An arginine near the start of our target's chain meets both halves of an antibody at once. The target is a bacterial phosphotyrosine protein phosphatase I domain-containing protein, and the binder is an Fv, numbered sequentially along each chain. Every structure you will meet is computed, and every binding outcome is inferred from those models, with nothing measured.

Here is the target: MKNRYYVLFLCTANSARSLMGEALVNAMAVERLRAFSAGSHPAGQVHPVTAQVLERAGLPTTNLRSKSWEEFAHSSARKMDLIITVCDQAAGEACPTWPGHPVRVHWSIPDPARVDGTPEQIQEAFTAALKTLQQRISQLLALPLETLDSVAAKSCIEQLGQKREPSTNPLPCP

And here is our starting design: VH: QVQLVQSGAEVKKPGASVKVSCKASGYKEKAALLHWVRQAPGQGLEWMGYINRLFGQWKYNEKFRGKATMTSDTSASTAYMELSSLRSDDTAVYYCARYDYQLNGLGYWGQGTTVTVSS VL: DIVMTQSPSTLSASVGDRVTITCKASQDIDYELAWYQQKPGKAPKLLISDASILQSGVPSRFSGSGSGTEFTLTISSLQPDDFATYFCQQSDVYPWTFGQGTKLEIK

Computed backbone of the complex, before any changes:
């Protein structure tokens, strides 16, 4: 069993949701988990509103970057334990064979960058995506990830992405 | 630009306590995952622990549990480390350092605070 | 605790030399290794993280390699500014631990 659990968040552009996941895990995980993010067709830059909402939440934004998932797919790349796709487009794309055979799950998150509206409405959409990810990551950190086998891990972790509203008593998977 | 400024040198007698401060300036993030590292004279570096002010998290190196107490000020810019029941082998330079998540390293260091414990 | 053992403890070299410092971990730490430079009276400075990732502003003559239990820091052509003490540090297992240091001295 590894002492650090490696998580890769994937989205097509790697400019909003996947970067939020990276930032949240790395701030919340108390060195237990380490997160990365990438895109299938990276935008090449962090969306400005992503940076704004992370900074407002007190989350570090230094050195966040939009990057290709190829950095994590080559044979000498760090082996991920878990891959989470956070947008539906990336979940449907043909992905590389990942080294280490990570557990692969999908957490559908509405694209905040597609919201039309006032600057306040746009910021609300990005804040909502951040809050959704924070809730799911809090539940992820409550799981005994270090001891779950891959079948149990896939089942438990994927269930977290299927709940869009707070549960009064969510049961942790075994 | 992140800058960590520590309190000045301290000379203490055995049995006393000391509180070292570390003030962070010039950074935007509220999350401060501050680590403390000591260096005895002519020796290497020893990790003492960390405190994460954003999430109320902490971890001590077990060899310093009971000796060191890490806290943060509600003003959100200053962290403290208190050393109790000082002995001569607590003589060292004490550093605060900020962990940089993307770099996976201690990217920013205070200038160090020399604590001298002598009879 | 993971013991980090550096070699050599002291290294004498001349400006222009190529030097290599090694760091051995007592157990597999994957790529969870950083290198720091410390000059007398100064705080350590992060040079390399994740075994081989050079920090911004660090000269390209510095490089790192290795994984698992053995790691190296290489300086390809020593400059006067490089005479310092170098520490490796693992971040895989708490407590985080440093190597004992390698003092690089001018010959």
């Amino acid at each position: 069993m590894k002492n650090r659990y490696y998580v890769l968040f994937l989205c097509t552009a790697n400019s909003a949701r996947s970067l939020m996941g990276e930032a949240l895990v790395n701030a919340m995980a108390v060195e237990r988990l380490r997160a990365f993010s990438a895109g299938s067709h990276p935008a090449g830059q962090v969306h400005p509103v992503t940076a704004q909402v992370l900074e407002r939440a007190g989350l570090p934004t230094t050195n966040l970057r939009s990057k290709s998932w190829e950095e994590f797919a080559h044979s000498s790349a760090r082996k991920m334990d878990l891959i989470i796709t956070v947008c539906d487009q990336a979940a449907g794309e043909a992905c590389p064979t990942w080294p280490g055979h990570p557990v692969r799950v999908h957490w559908s998150i509405p694209d905040p960058a597609r919201v039309d509206g006032t600057p306040e409405q746009i910021q609300e959409a990005f804040t909502a995506a951040l809050k959704t990810l924070q809730q799911r990551i809090s539940q992820l950190l409550a799981l005994p990830l270090e001891t779950l086998d891959s079948v149990a891990a896939k089942s438990c972790i994927e269930q977290l992405g299927q709940k869009r509203e707070p549960s009064t008593n969510p049961l942790p998977c075994p | 630009q992140v800058q960590l400024v520590q309190s000045g040198a301290e000379v203490k007698k055995p049995g006393a306590s000391v509180k070292v401060s570390c003030k962070a300036s010039g950074y935007k993030e509220k999350a401060a995952l501050l680590h403390w590292v000591r260096q005895a004279p002519g020796q290497g570096l020893e990790w003492m622990g960390y405190i994460n002010r954003l999430f109320g998290q902490w971890k001590y190196n077990e060899k310093f549990r009971g000796k060191a107490t890490m806290t943060s000020d509600t003003s959100a810019s200053t962290a403290y480390m208190e050393l109790s029941s000082l002995r001569s082998d607590d003589t060292a330079v004490y550093y605060c350092a900020r962990y940089d998540y993307q770099l996976n390293g201690l990217g920013y260091w205070g200038q160090g605070t020399t604590v001298t414990v002598s009879s | 605790d993971i013991v980090m053992t550096q070699s050599p403890s002291t290294l004498s070299a001349s400006v222009g030399d190529r030097v290599t410092i090694t760091c051995k971990a007592s157990q597999d730490i994957d790529y969870e290794l950083a290198w720091y430079q410390q000059k007398p009276g100064k705080a350590p400075k992060l040079l390399i993280s994740d075994a081989s990732i050079l920090q911004s502003g660090v000269p390209s003559r510095f490089s790192g390699s290795g994984s698992g239990t053995e790691f190296t820091l290489t300086i390809s052509s020593l400059q006067p500014d490089d005479f310092a003490t170098y520490f490796c540090q693992q971040s895989d297992v708490y407590p985080w631990t440093f190597g004992q240091g390698t003092k690089l001295e001018i010959k």

That arginine is target R4. With target R34 and R78, it forms a basic patch facing light-chain acids, while the heavy chain reaches across target A27 to V30 and the G58 to L64 loop.

## Design 1: Heavy-chain N104Q

We begin with heavy-chain N104Q. The asparagine hydrogen-bonds to target R4 and rests against R34. With N104Q, the binder is predicted to bind the target less tightly. Glutamine keeps both interactions, so the contacts do not explain the loss. The starting design remains the running best.

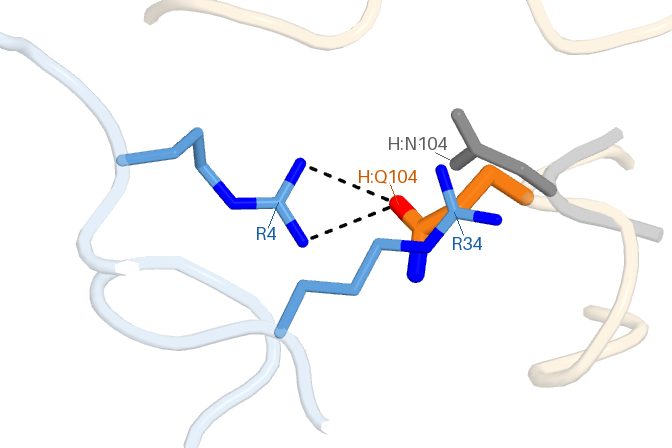
Heavy-chain N104Q beside target R4 and R34, with the old side chain gray, the new one orange and target residues blue. The close-ups each come from a single predicted structure, whose polar contacts are dashed; the text follows the consensus of the predictions, so the two can differ.

## Design 2: Heavy-chain F55L+D100K

Heavy-chain F55 lies across target A27, M28 and L59, and heavy-chain D100 hydrogen-bonds to target N63. Built from the running best, the F55L+D100K variant is predicted to be much the weaker binder. The pose shifts: leucine meets target M28 and A29, lysine finds no lasting partner, and hydrogen bonds to the target's A27 and M28 backbone disappear. Losing the ring, reversing the charge, or both could be responsible.

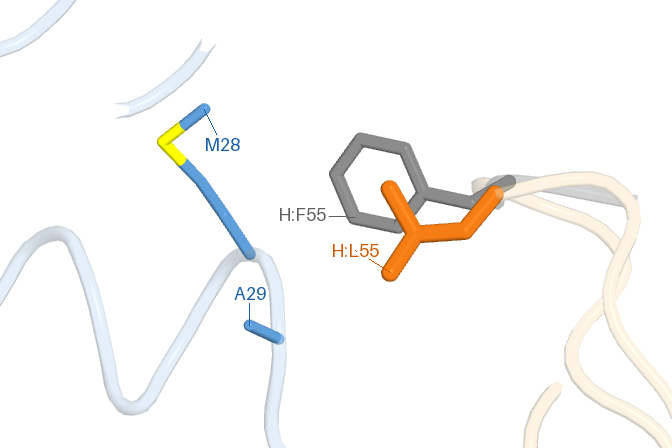
Heavy-chain F55L near target M28 and A29, with the old binder laid onto the new pose.

## Design 3: Heavy-chain E29I+F55L

Now the same leucine appears in heavy-chain E29I+F55L. The glutamate touches target P60 and hydrogen-bonds to T62 and the T61 backbone. Our calculations indicate that the pair strongly disfavors complex formation. No reliable pose emerges, so we have no new contacts to read. Suspicion falls on F55L, common to both large losses, but it is never tested alone.

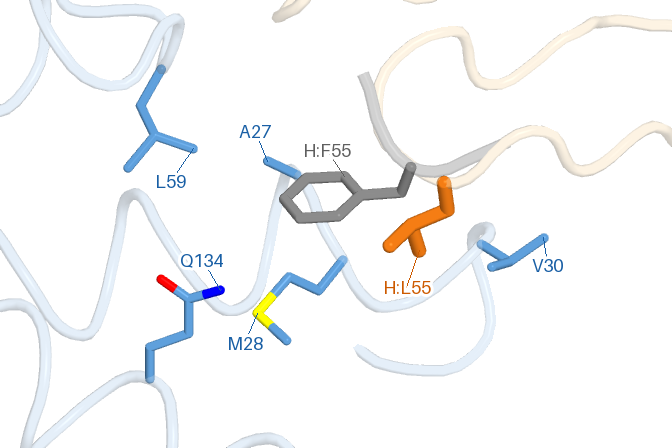
Heavy-chain F55L laid onto the earlier pose, among target A27, M28, V30, L59 and Q134.

## Design 4: Light-chain S91D

Light-chain S91D replaces a serine that only grazes target R4. Following this mutation, the modelled complex is far less stable. The aspartate does make a salt bridge and a backbone hydrogen bond with target R4. However, heavy-chain N104 loses its bond to that arginine, and light-chain E32 loses its bridge to target R78. The extra acid may disrupt an existing charge network.

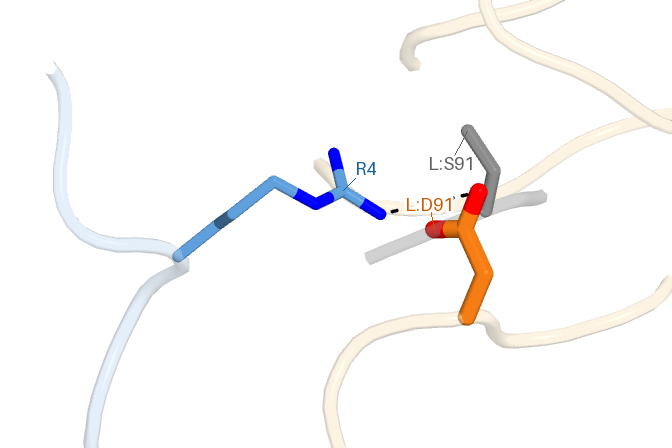
Light-chain S91D beside target R4.

## Design 5: Heavy-chain D100E + light-chain D92Y

Here two aspartates change. Heavy-chain D100 hydrogen-bonds to target N63, while light-chain D92 hardly reaches target N3 and R4. With D100E+D92Y, the binder is predicted to bind more tightly, and this becomes the running best.

The glutamate merely brushes target T62, the tyrosine lies against target R4, and light-chain D30 gains a salt bridge to target R78. An aromatic ring suits arginine's flat, charged end, which is a plausible explanation, though we cannot divide the credit between the mutations.

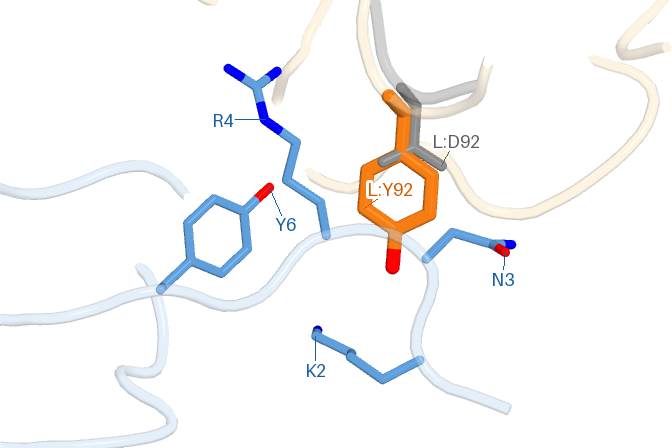
Light-chain D92Y with target K2, N3, R4 and Y6.

## Design 6: Heavy-chain Q57I

Heavy-chain Q57 hydrogen-bonds to the backbone of target M28. The Q57I variant of our running best is computed to be neither clearly stronger nor weaker. Isoleucine leans on target V30, so a nonpolar contact may offset the missing bond. We keep glutamine.

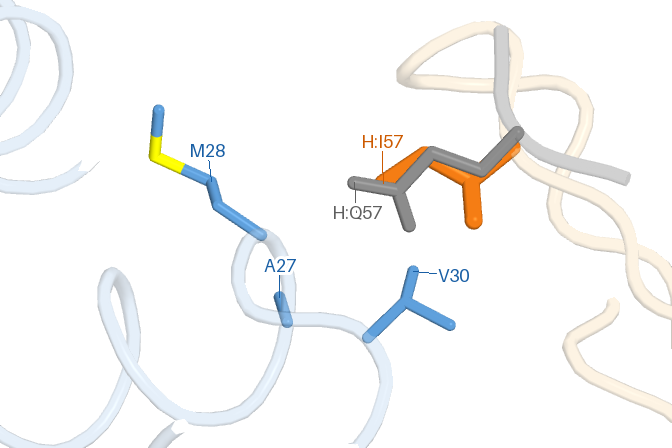
Heavy-chain Q57I near target A27, M28 and V30.

## Design 7: Heavy-chain E29P

Next comes heavy-chain E29P. In the running best, this glutamate touches target G58 and P60 without its earlier hydrogen bonds. Our calculations indicate that E29P favors complex formation, so we carry it forward.

Proline sits against target P60. Nearby, heavy-chain Y27 gains hydrogen bonds to target T61, and heavy-chain K30 regains a backbone bond with target G58. Because proline restricts its own backbone, it may hold this first heavy-chain loop in a shape that matches the target.

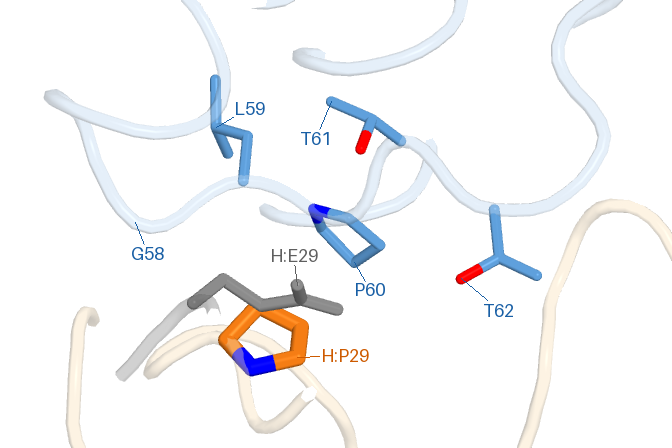
Heavy-chain E29P alongside target G58 through T62.

## Design 8: Heavy-chain Y27L

Heavy-chain Y27L changes that neighboring tyrosine, which touches target P60 and hydrogen-bonds to T61 and the L59 backbone. Following Y27L, the predicted complex is less stable. Leucine makes no persistent contact, and the backbone bond from heavy-chain K30 goes too. Tyrosine's reach and hydroxyl probably help fasten the two loops together, and it stays.

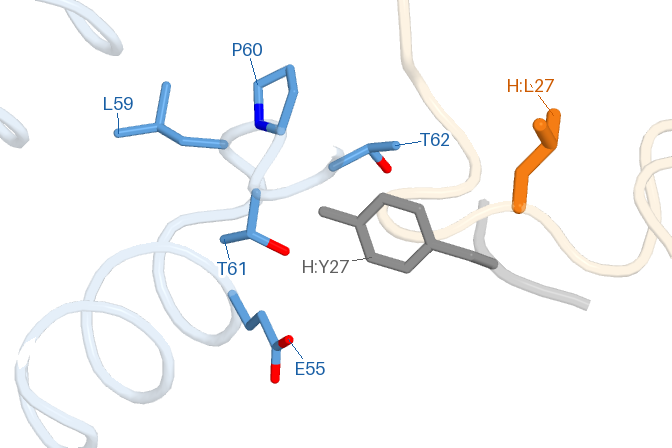
Heavy-chain Y27L with target E55 and L59 through T62.

## Design 9: Heavy-chain Y101L

In the third heavy-chain loop, Y101 nestles among target E22, A23, N26 and P60. With Y101L, the binder is expected to bind far less tightly. The pose is too uncertain to interpret. Perhaps this design needs the broad ring to span the target's helix and adjoining loop.

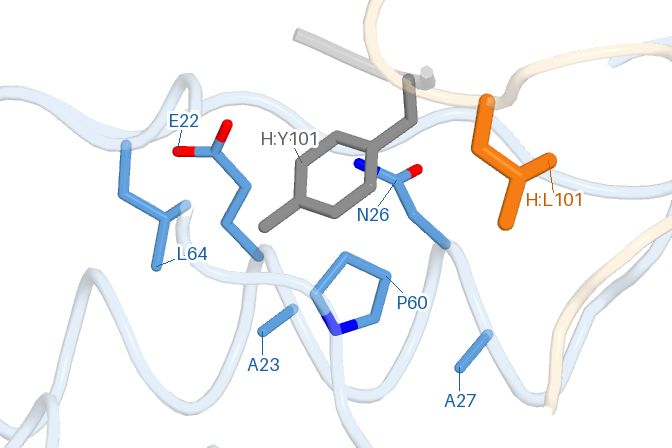
Heavy-chain Y101L among target E22, A23, N26, A27, P60 and L64.

## Design 10: Light-chain D30S+E32D

Back at the basic patch, light-chain D30 touches target Y6 and pairs with R78. Light-chain E32 forms salt bridges with target R4, R34 and R78 and hydrogen-bonds to Y6. Against the running best, the D30S+E32D variant is the weaker binder in the models. Serine still touches target Y6 but gives up the salt bridge, while the new aspartate keeps glutamate's partners. Either the lost charge or the shorter reach might matter.

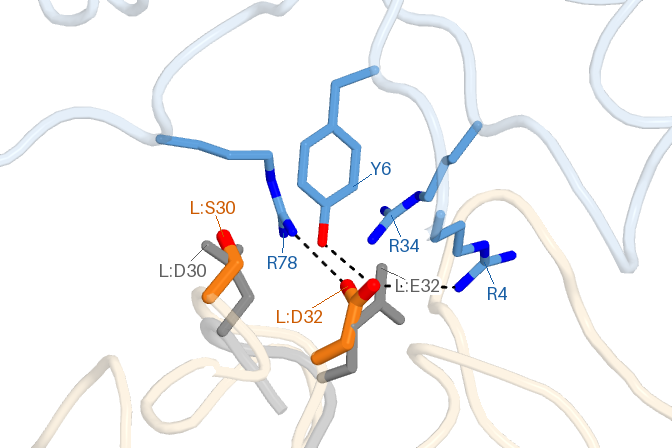
Light-chain D30S+E32D facing target R4, Y6, R34 and R78.

## Design 11: Light-chain E32D

Now take light-chain E32D alone, starting from the same glutamate among the target's arginines. Our calculations indicate that it strongly disfavors complex formation. Aspartate holds target Y6, R34 and R78 but loses R4, and heavy-chain Y27 loses its bonds to target T61.

The charge is unchanged, so length seems to matter. The milder loss alongside D30S, where the bridge to target R4 survives, fits that reading. We keep glutamate.

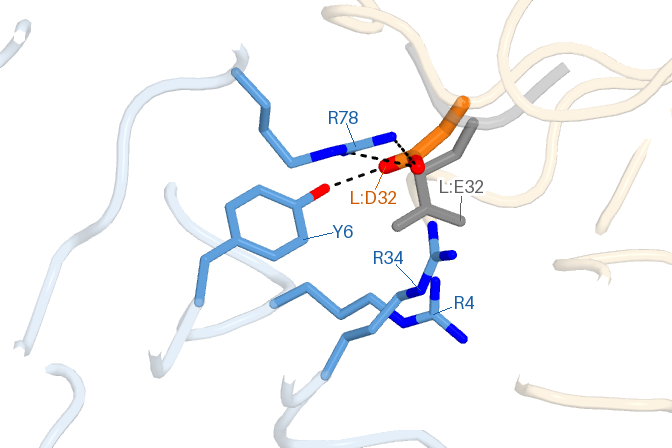
Light-chain E32D with target R4, Y6, R34 and R78.

## Design 12: Heavy-chain N52Q

Heavy-chain N52Q lengthens an amide side chain that hydrogen-bonds to the backbone of target A27. Following N52Q, the modelled complex is more stable, giving us a new running best.

Glutamine keeps that bond. Heavy-chain Q57 moves its hydrogen bond from the target's M28 backbone to A27 and touches V30, while heavy-chain Y101 gains a bond to target E22. The benefit may come from letting these neighbors settle differently.

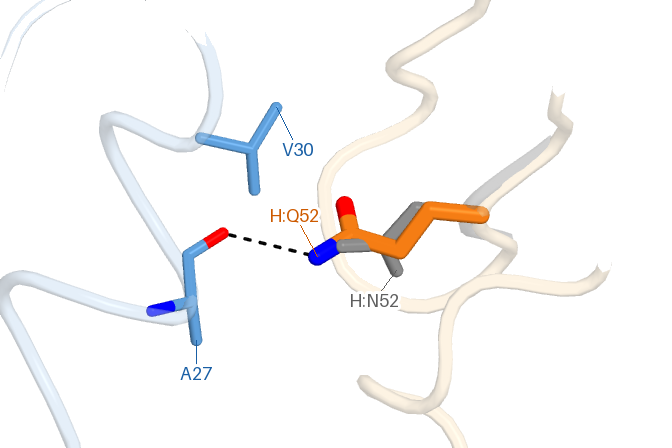
Heavy-chain N52Q beside target A27 and V30.

## Design 13: Heavy-chain A31K

Heavy-chain A31 tucks against target L59 and bonds backbone to backbone with G58. With A31K, the binder is predicted to hold the target less tightly. Lysine contacts target M28 instead, the pose moves, and heavy-chain Y27 lets go of target T61 and T62. Such a close backbone approach probably leaves little room for a long, charged side chain.

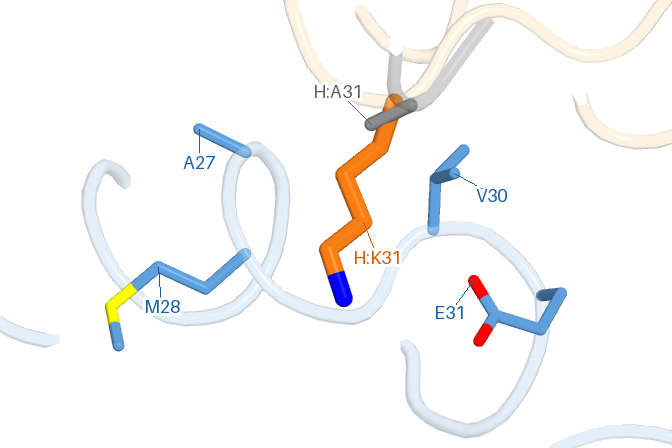
Heavy-chain A31K near target A27, M28, V30 and E31, with the old binder laid onto the new pose.

## Design 14: Heavy-chain Y101L again

Heavy-chain Y101L returns, now with heavy-chain Q52 in place. The tyrosine has its earlier contacts plus the hydrogen bond to target E22. Built from this running best, the variant is predicted to be about equally strong.

Leucine rests on target A27 and P60, heavy-chain Y27 picks up target E55, and heavy-chain Q102 reaches target E22. Only N52Q separates the two backgrounds, so it apparently makes the ring easier to spare. Without a gain, tyrosine stays.

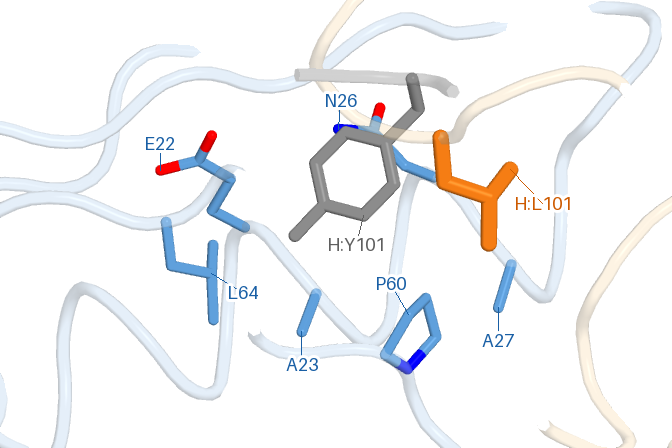
Heavy-chain Y101L with target E22, A23, N26, A27, P60 and L64.

## Design 15: Light-chain Y92W

Light-chain Y92 lies against target N3 and R4 and hydrogen-bonds to the N3 backbone. Our calculations indicate that Y92W is roughly neutral toward complex formation. Tryptophan spreads over target K2, N3, R4 and Y6 but lacks that bond, so the wider coverage may simply balance what is lost. The running best is unchanged.

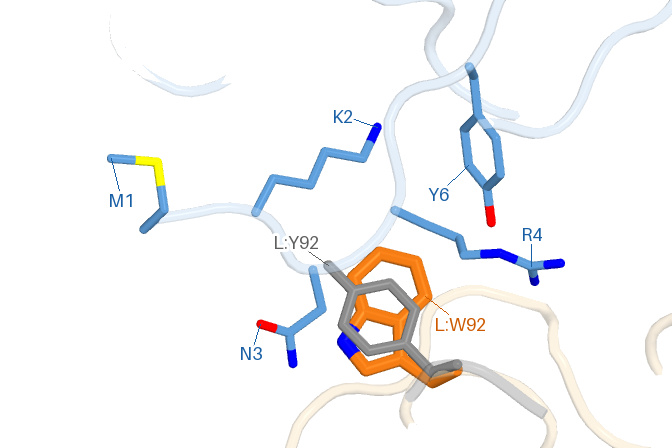
Light-chain Y92W beside target M1 through R4 and Y6.

## Design 16: Light-chain I29V+V93S

Light-chain I29 has no regular partner on the target, and light-chain V93 touches target N3. Following I29V+V93S, the computed complex is about equally stable. The new valine stays out of steady contact, while serine still touches target N3 and adds a hydrogen bond to it. Contacts lost on the heavy chain may cancel any benefit, and neither mutation is kept.

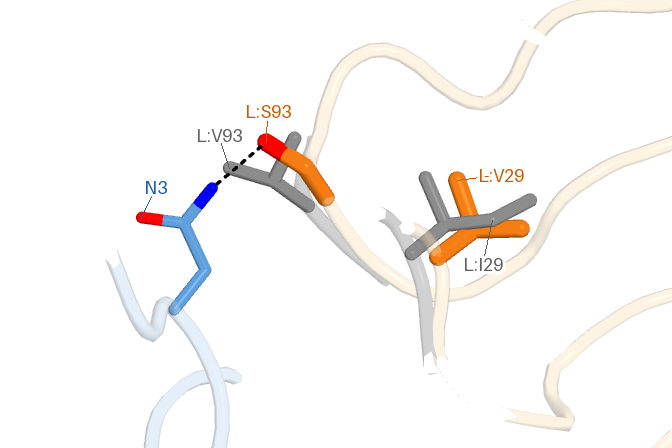
Light-chain I29V+V93S with target N3.

## What the predictions favor

The best design overall is design 12, carrying heavy-chain E29P+N52Q+D100E and light-chain D92Y. It is predicted to bind far better than the start.

Here is its sequence: VH: QVQLVQSGAEVKKPGASVKVSCKASGYKPKAALLHWVRQAPGQGLEWMGYIQRLFGQWKYNEKFRGKATMTSDTSASTAYMELSSLRSDDTAVYYCARYEYQLNGLGYWGQGTTVTVSS VL: DIVMTQSPSTLSASVGDRVTITCKASQDIDYELAWYQQKPGKAPKLLISDASILQSGVPSRFSGSGSGTEFTLTISSLQPDDFATYFCQQSYVYPWTFGQGTKLEIK

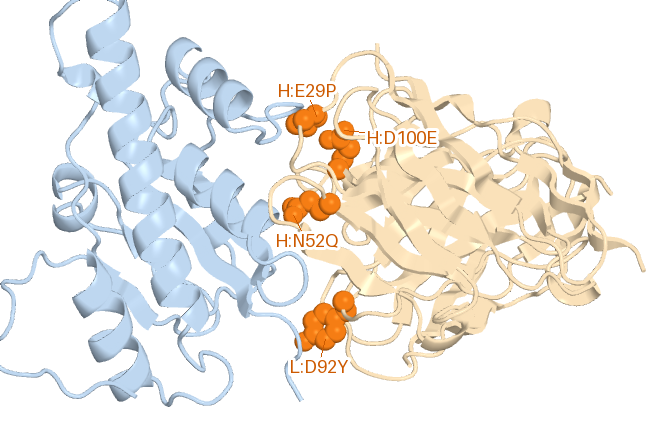
The whole final complex, with the target pale blue, the binder pale orange and side chains that differ from the start as orange spheres.

So what does this target want? At its basic patch, the predictions favor a full-length glutamate at light-chain 32, accompanied by light-chain D30 and D50. Either tyrosine or tryptophan suits light-chain 92, although the ring's benefit is never separated from heavy-chain D100E.

Along the target's G58 to T62 stretch, they favor a close, hydrogen-bonded fit, with tyrosine at heavy-chain 27, proline at 29 and a small alanine at 31. Against the target's helix, they favor glutamine at heavy-chain 52 and probably phenylalanine at 55. Tyrosine is the safer choice at heavy-chain 101, where leucine is tolerated only after N52Q.

The predictions argue against adding an acid at light-chain 91, shortening the one at light-chain 32, putting lysine at heavy-chain 31 or lengthening the amide at heavy-chain 104. Judge each side chain by what happens to its neighbors as well as by the contacts it makes itself.